Side-chain requirements of a minibinder against a TerB family protein

A phenylalanine at the end of a target helix, surrounded by several hydrophobic side chains of the binder, is the most distinctive residue of this site. The target is a bacterial TerB family tellurite resistance protein, possibly one domain of it, and the binder is a helical protein of 92 residues. All structures and effects described here are computed, not measured, with each effect resting on a model's assessment of the predicted interface.

Target sequence: MDEFTRRKLCRLIAGVVVVDDDLDPAEDAFINNLLKKFELGSEERDALFPIMDGDEAARELMTFPEAVRGEAFGILVEAAAADKKYATEERVFLERVAEVIGVPKAELDKMMEKALAG

Starting binder sequence: SPSFYEVAEEALREGRASEETVRRALEAVARQNGFSREDVERAMREEARDVLDIMEELVEAARAGLSPAFLLASMWGLEEALVFMFRRIANQ

Predicted starting complex, target first:
């Protein structure tokens, strides 16, 4: 994966981590301290940790080379599963992304089941 | 020349960050975004403590068991914060 694509993936992961705005206290404290140290406000917070919906994430994934798009989507599924919950917000988000990039819902369900078991 | 992510990941593997870590991170961000050696040296003089503090917090987050996804998101956030910082320095 080239450097340009890797940066886009990390930005996408940042969006997934904040999509439901349900960070635990340690995560929230880190983000707030980062913003404070660099004197960044709410506008800059949105640039650093963009709140994305499924359409925005899908659009970004469609800019990736087709050969790595599946791997990138799998990483997003793992990121969404990190809190070991499959909240409605995360499900709606991932289902929309899967629909746009052509991953069948049954395949997404299998991927999420595996990620939650890990 | 290592990328910012390589510098940050190394700090996580070593369980520590230092002033040398900060310099390497600033050089990587500057190289990638077209900032000058003078911008790096000014950032080292004026911002190195704040950058080191945040990198140490990233290392502590990894030790505290925050998720790998959050750690990657935080590396992105820190990289972009450094770009904002350099833009401020370059406009002075």
């Amino acid at each position: 994966m080239d450097e340009f694509t890797r940066r886009k993936l990390c930005r996408l992961i940042a969006g997934v981590v904040v999509v439901d705005d349900d960070l635990d206290p340690a995560e929230d404290a880190f983000i707030n301290n980062l913003l404070k140290k660099f004197e960044l406000g709410s506008e800059e917070r949105d640039a650093l940790f963009p709140i994305m919906d499924g359409d925005e994430a899908a659009r970004e994934l469609m800019t990736f080379p087709e050969a790595v798009r599946g791997e990138a989507f799998g990483i997003l599924v793992e990121a969404a599963a990190a809190d070991k919950k499959y909240a409605t917000e995360e499900r709606v988000f991932l289902e929309r992304v899967a629909e746009v990039i052509g991953v069948p819902k049954a395949e997404l369900d299998k991927m999420m089941e595996k990620a939650l078991a890990g | 020349s290592p990328s910012f992510y390589e510098v940050a990941e190394e700090a996580l593997r070593e369980g520590r960050a230092s002033e040398e870590t900060v310099r390497r991170a600033l050089e990587a961000v500057a190289r990638q975004n077209g900032f000058s050696r003078e911008d790096v040296e000014r950032a080292m003089r004026e911002e190195a403590r704040d950058v080191l503090d945040i990198m140490e917090e990233l290392v502590e987050a990894a030790r505290a068991g925050l998720s790998p996804a959050f750690l990657l998101a935080s590396m992105w956030g820190l990289e972009e914060a450094l770009v904002f910082m350099f833009r401020r320095i370059a406009n002075q």

Each design is compared with the parent sequence, meaning the best binder found up to that point. Substitutions are always in the binder.

(1) Glycine in place of Glu57 is combined with leucine in place of Ala73. In the parent, Glu57 on helix 3 rests against target Phe30 and hydrogen-bonds to Asn33, while Ala73 on helix 4 meets target Ala14 and Val17. Predicted binding is much weaker, and no reliable pose emerges. Glycine may loosen the helix and leucine may crowd the target, but the effects cannot be separated.

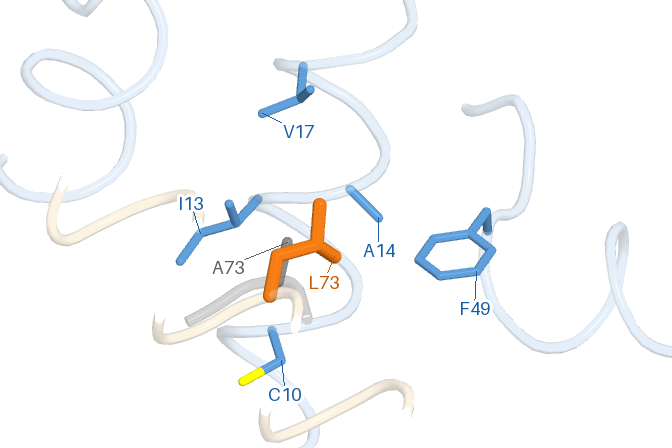
Leucine in place of Ala73 near target Ile13, Ala14 and Val17, with the old side chain gray, the new one orange and target residues blue. The close-ups each come from a single predicted structure, whose polar contacts are dashed; the text goes by what most predictions agree on, which may be fewer bonds.

(2) Isoleucine in place of Glu57 accompanies lysine in place of Phe70, whose ring lies against target Glu27, Phe30 and Ile31. The pair is predicted to diminish binding greatly. The binder's position is left uncertain, plausibly because a hydrogen bond is forfeited and a charge enters a largely hydrophobic patch.

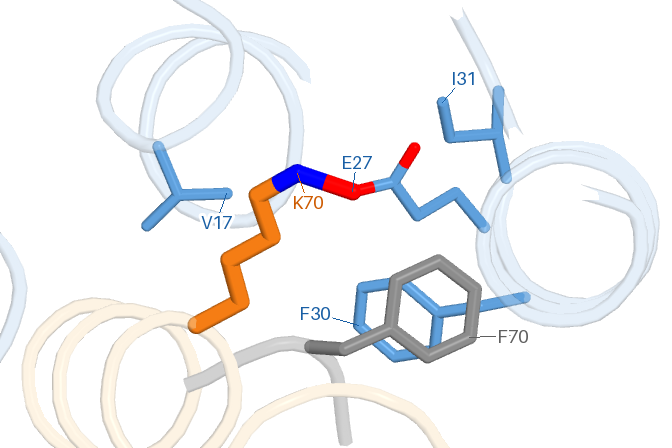
Lysine in place of Phe70, with target Glu27, Phe30 and Ile31.

(3) This design has aspartate in place of Glu57, the partner of target Asn33, and phenylalanine in place of Glu79, which forms a salt bridge with target Arg7. Predicted affinity decreases. There is no dependable pose to inspect, but aspartate may fall short of Asn33, and phenylalanine cannot balance the arginine's charge.

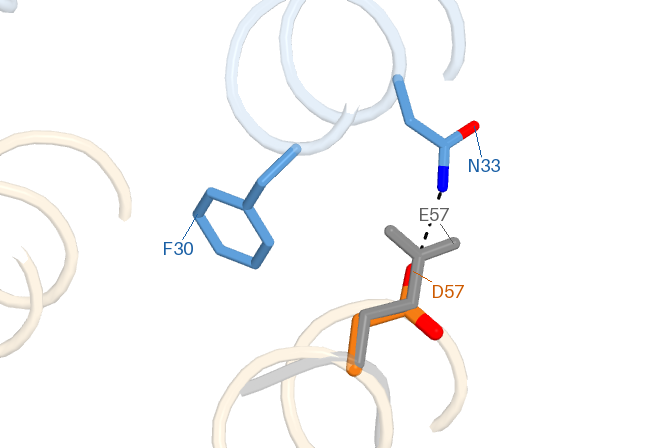
Aspartate in place of Glu57, with target Phe30 and Asn33.

(4) Glutamine stands in place of Arg88, a helix 4 residue that hydrogen-bonds to the backbone of target Phe38. The substitution is predicted to weaken binding, and the complex is no longer modelled with confidence. Arginine's reach and positive charge probably suit the exposed carbonyl at this helix end better than a shorter, neutral amide does.

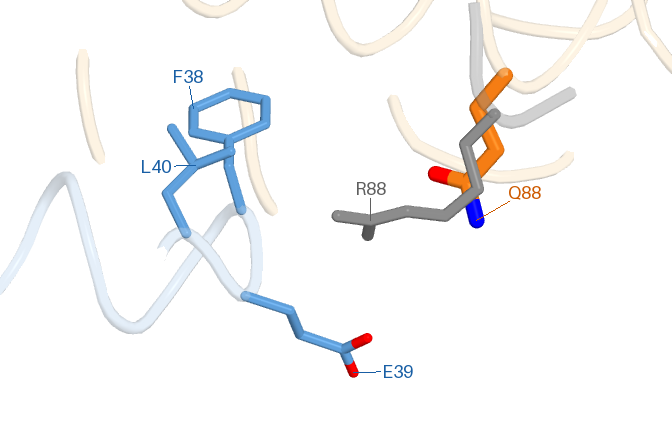
Glutamine in place of Arg88, with target Phe38, Glu39 and Leu40.

(5) Tyrosine in place of Glu57 and phenylalanine in place of Ala73 put rings at the positions facing target Phe30 and Ala14, respectively. The modelled interface deteriorates. With no trustworthy pose, crowding by either ring remains only a possible explanation.

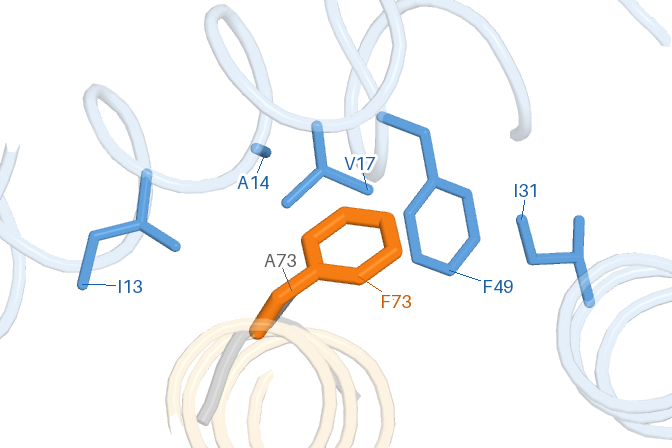
Phenylalanine in place of Ala73, with target Ile13, Ala14 and Val17.

(6) Arginine in place of Gln32 is paired with valine in place of Asp50. Gln32, on helix 2, only grazes target Arg7, whereas Asp50, on helix 3, forms a salt bridge with target Lys37. Together they are predicted to boost binding, and this design becomes the parent sequence. Arg32 forms a salt bridge with target Glu3, although it also lies against the like-charged Arg7. Val50 gives up the ionic pairing but touches both Lys37 and Phe38. Either the new charge pair or the added hydrophobic contact could explain the gain.

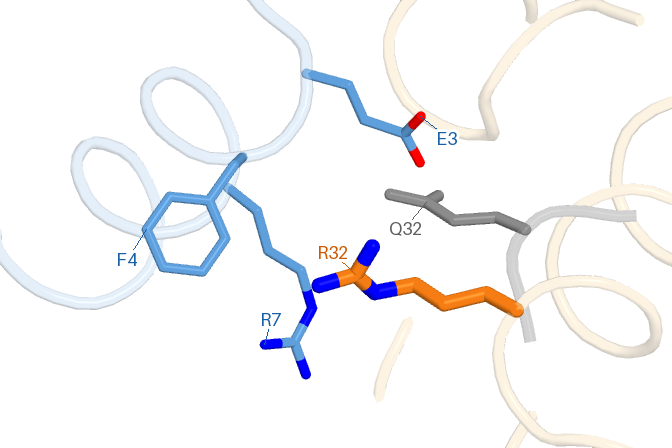
Arginine in place of Gln32, with target Glu3, Phe4 and Arg7.

(7) Methionine is put in place of Leu72, which sits on helix 4 against target Cys10, Ile13 and Ile75. Predicted binding is stronger, and the substitution is carried forward. Met72 keeps those partners and also reaches target Leu9, suggesting that a longer, flexible chain fills this hydrophobic recess more completely.

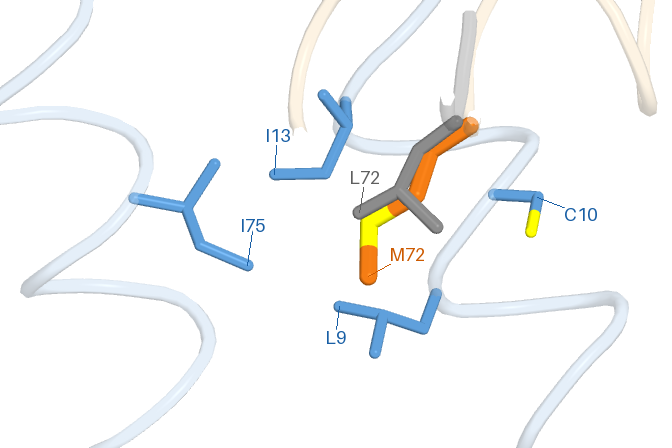
Methionine in place of Leu72, with target Leu9, Cys10, Ile13 and Ile75.

(8) Threonine in place of Tyr5 changes a helix 1 residue that lies across target Arg6, Arg7 and Cys10. Predicted affinity decreases sharply. Thr5 only brushes target Glu3 and Arg6, and binder Met72 loses its contacts with Leu9 and Cys10. The broad ring probably both covers the arginine side chains and steadies the neighbouring packing.

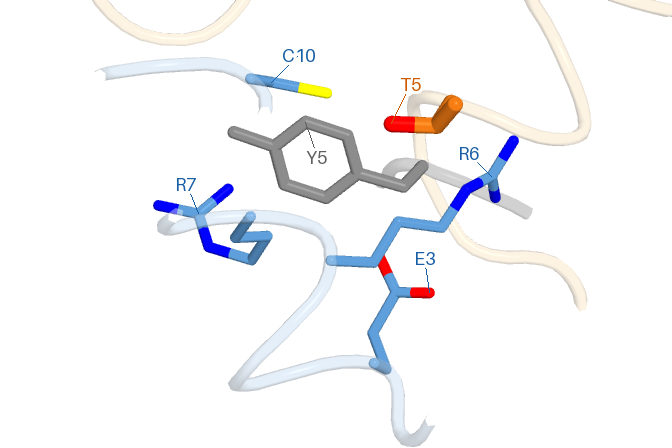
Threonine in place of Tyr5, with target Glu3, Arg6, Arg7 and Cys10.

(9) The design carries histidine in place of Ala73, whose methyl group meets target Ala14. The modelled interface deteriorates severely, leaving no credible pose. This single substitution, read alongside the leucine and phenylalanine designs, suggests that the helices approach too closely here to admit a large side chain.

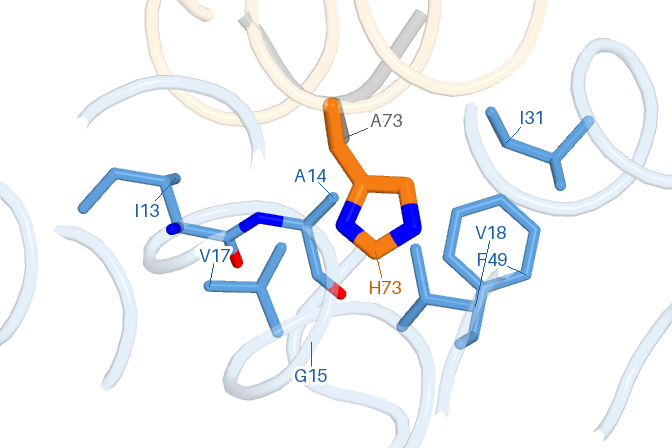
Histidine in place of Ala73, laid onto the parent's pose, with target Ile13, Ala14 and Val17.

(10) Tyrosine is set in place of Trp76, which contacts target Arg7, Cys10, Arg11, Ala14 and Phe49 and hydrogen-bonds to the backbone of Leu48. Predicted binding is essentially unchanged, and the parent is retained. Tyr76 loses Ala14, Phe49 and the backbone bond, but rests on Leu48 and hydrogen-bonds to Arg11. The exchange appears to be an even one.

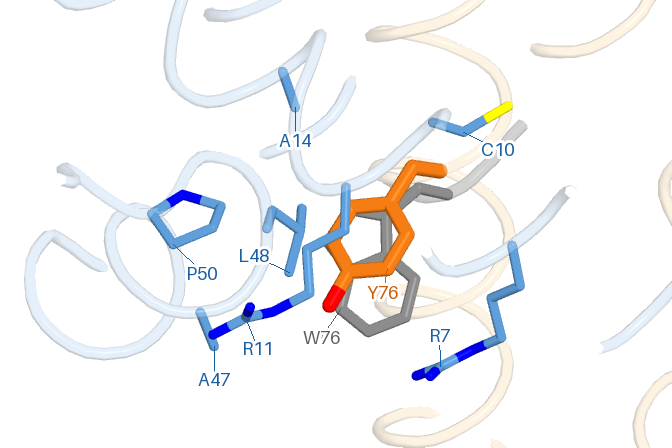
Tyrosine in place of Trp76, with target Arg7, Cys10, Arg11 and Leu48.

(11) Tyrosine in place of Trp76, in the same arginine-lined site, is now joined by leucine in place of Met85, a neighbour of target Phe38. Predicted affinity stays about level, and neither substitution is adopted from this design. Leu85 preserves the Phe38 contact. Tyr76 packs much as before but lacks the bond to Arg11, which hints that the ring matters more than that bond.

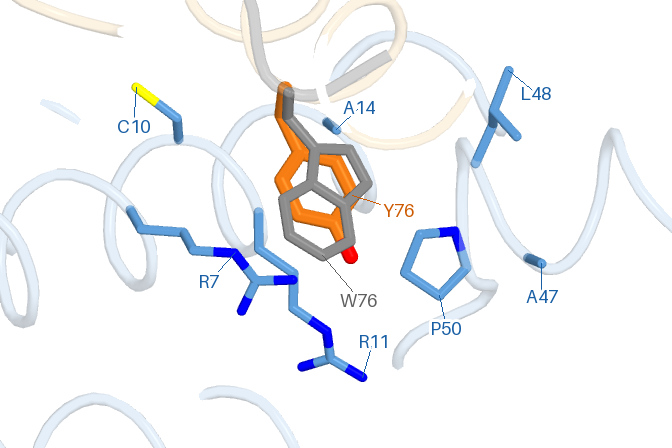
Tyrosine in place of Trp76, with target Arg7, Arg11, Ala14 and Leu48.

(12) Aspartate in place of Phe70 comes with threonine in place of Ser74. Both original residues touch target Phe30, and Phe70 also touches Glu27. The pair is predicted to weaken binding drastically, and no pose can be trusted. Aspartate may be repelled by Glu27 while leaving Phe30 uncovered, and the branched threonine may add strain.

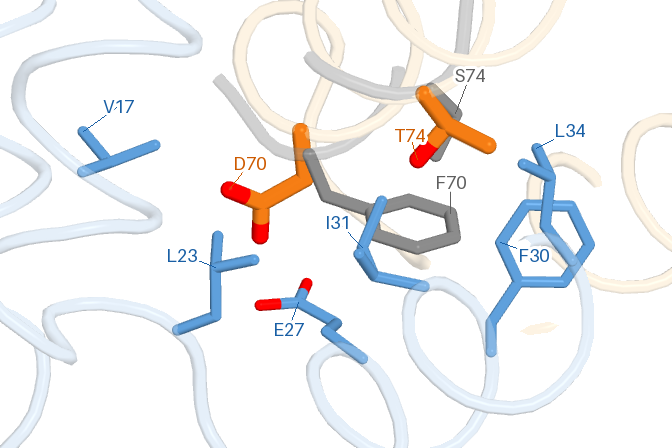
Aspartate in place of Phe70 and threonine in place of Ser74, laid onto the parent's pose, with target Glu27, Phe30 and Ile31.

(13) Histidine in place of Arg32 is combined with proline in place of Glu80. Arg32 lies alongside target Arg7, while Glu80 forms a salt bridge with that arginine and touches target Leu48. Predicted binding is far weaker, with no settled pose. Proline in the middle of helix 4 would remove the bridge and could distort the main binding helix, although histidine may also contribute.

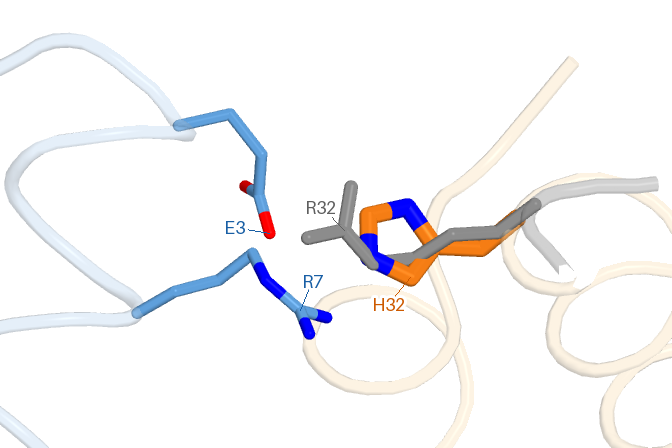
Histidine in place of Arg32, with target Glu3 and Arg7.

(14) Glutamine in place of Tyr5, the ring over target Arg6, Arg7 and Cys10, is accompanied by phenylalanine in place of Val51, which touches target Phe38. Predicted affinity decreases steeply. Gln5 scarcely reaches Arg6 and Cys10, Phe51 finds no consistent partner, and the salt bridge from binder Glu9 to target Arg6 disappears. Losing the tyrosine could be sufficient, given the threonine design, but Phe51 may share the cost.

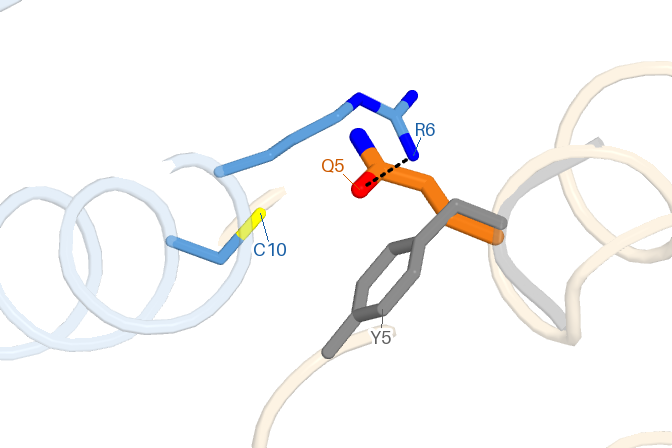
Glutamine in place of Tyr5, with the old binder laid onto the new pose beside target Arg6 and Cys10.

(15) This design has glycine in place of Leu66, a loop residue against target Glu27, and leucine in place of Met85, beside target Phe38. The modelled interface improves, and both substitutions enter the parent sequence. Gly66 makes only glancing contact with Glu27, and Leu85 still meets Phe38, so these contacts do not explain the gain. Glycine may let the loop settle more easily, but it is never tested alone.

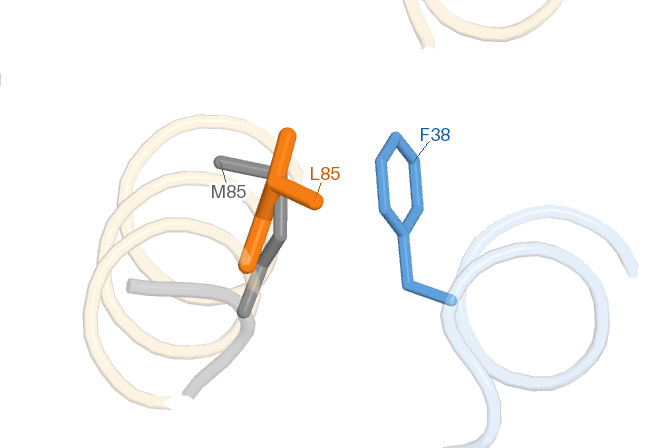
Leucine in place of Met85, with target Phe38.

(16) Leucine is introduced in place of Phe70, which rests on target Glu27 and Phe30. The substitution is predicted to diminish binding greatly. Leu70 touches Glu27 and hydrogen-bonds to it through the backbone, but no longer reaches Phe30, and binder Ser67 loses its own backbone bond to Glu27. Hydrophobicity alone seems insufficient, and the lysine and aspartate designs are also consistent with a need for the aromatic ring.

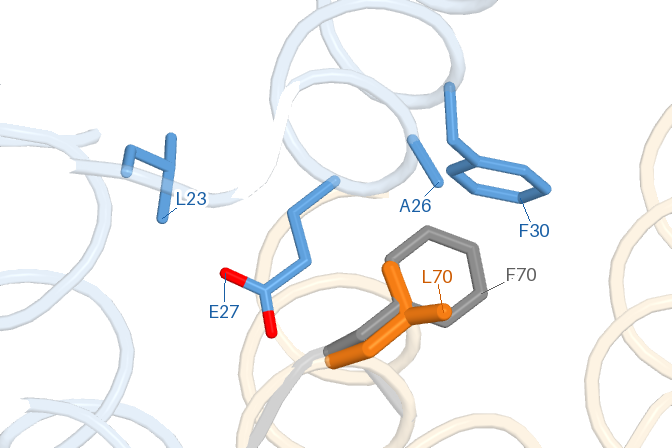
Leucine in place of Phe70, with target Glu27 and Phe30.

(17) Proline takes the place of Val51, a helix 3 residue in contact with target Phe38. The substitution is predicted to strengthen binding and is kept. Pro51 maintains that contact, while binder Ile54 also comes to rest on Phe38 and binder Asp53 gains a salt bridge with target Lys37. The compact, rigid ring may adjust the helix so that these neighbours sit more favorably.

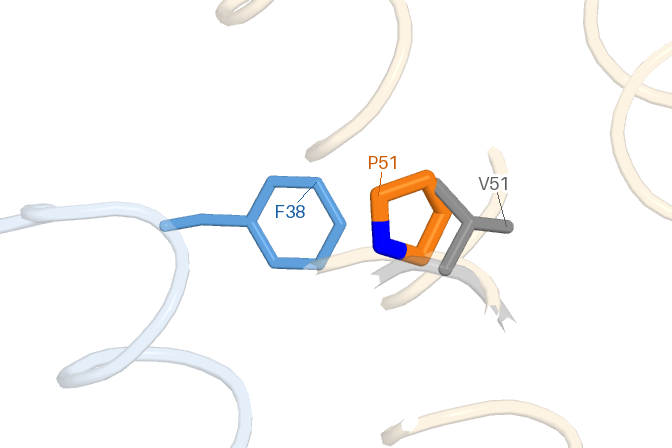
Proline in place of Val51, with target Phe38.

This last design is the best overall. It carries Arg32, Val50, Pro51, Gly66, Met72 and Leu85, its interface is modelled with confidence, and its predicted binding is much stronger than that of the starting binder.

Final binder sequence: SPSFYEVAEEALREGRASEETVRRALEAVARRNGFSREDVERAMREEARVPLDIMEELVEAARAGGSPAFLMASMWGLEEALVFLFRRIANQ

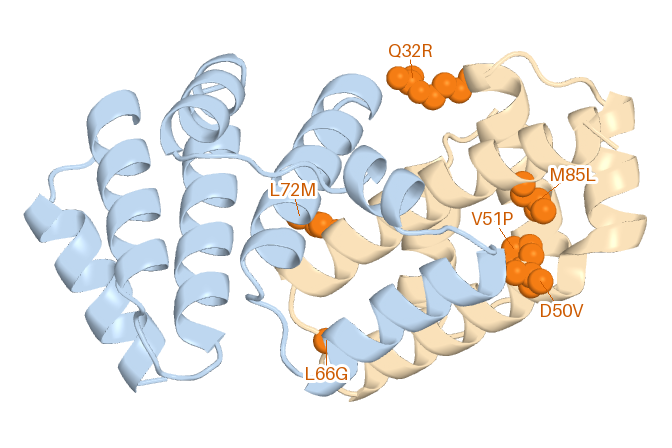
The final complex, with the target pale blue, the binder pale orange and side chains that differ from the start shown as orange spheres.

The predictions favor a binder that encloses target Phe38 with nonpolar side chains, here Val50, Pro51, Ile54, Leu78, Ala81, Leu82 and Leu85, and offers Arg88 to its backbone. Around target Arg6, Arg7 and Cys10, they favor the ring of binder Tyr5 and either tryptophan or tyrosine at position 76, with Met72 extending towards target Leu9. Target Phe30 is best met by the aromatic ring of binder Phe70, and target Ala14 by the small Ala73. Binder Glu57, Glu79 and Glu80 supply polar partners for target Asn33 and Arg7 and seem worth keeping, although each is changed only in combination. The modelled results argue against bulk at binder position 73, non-aromatic residues at 5 and 70, glutamine at 88 and, less certainly, proline in the middle of helix 4.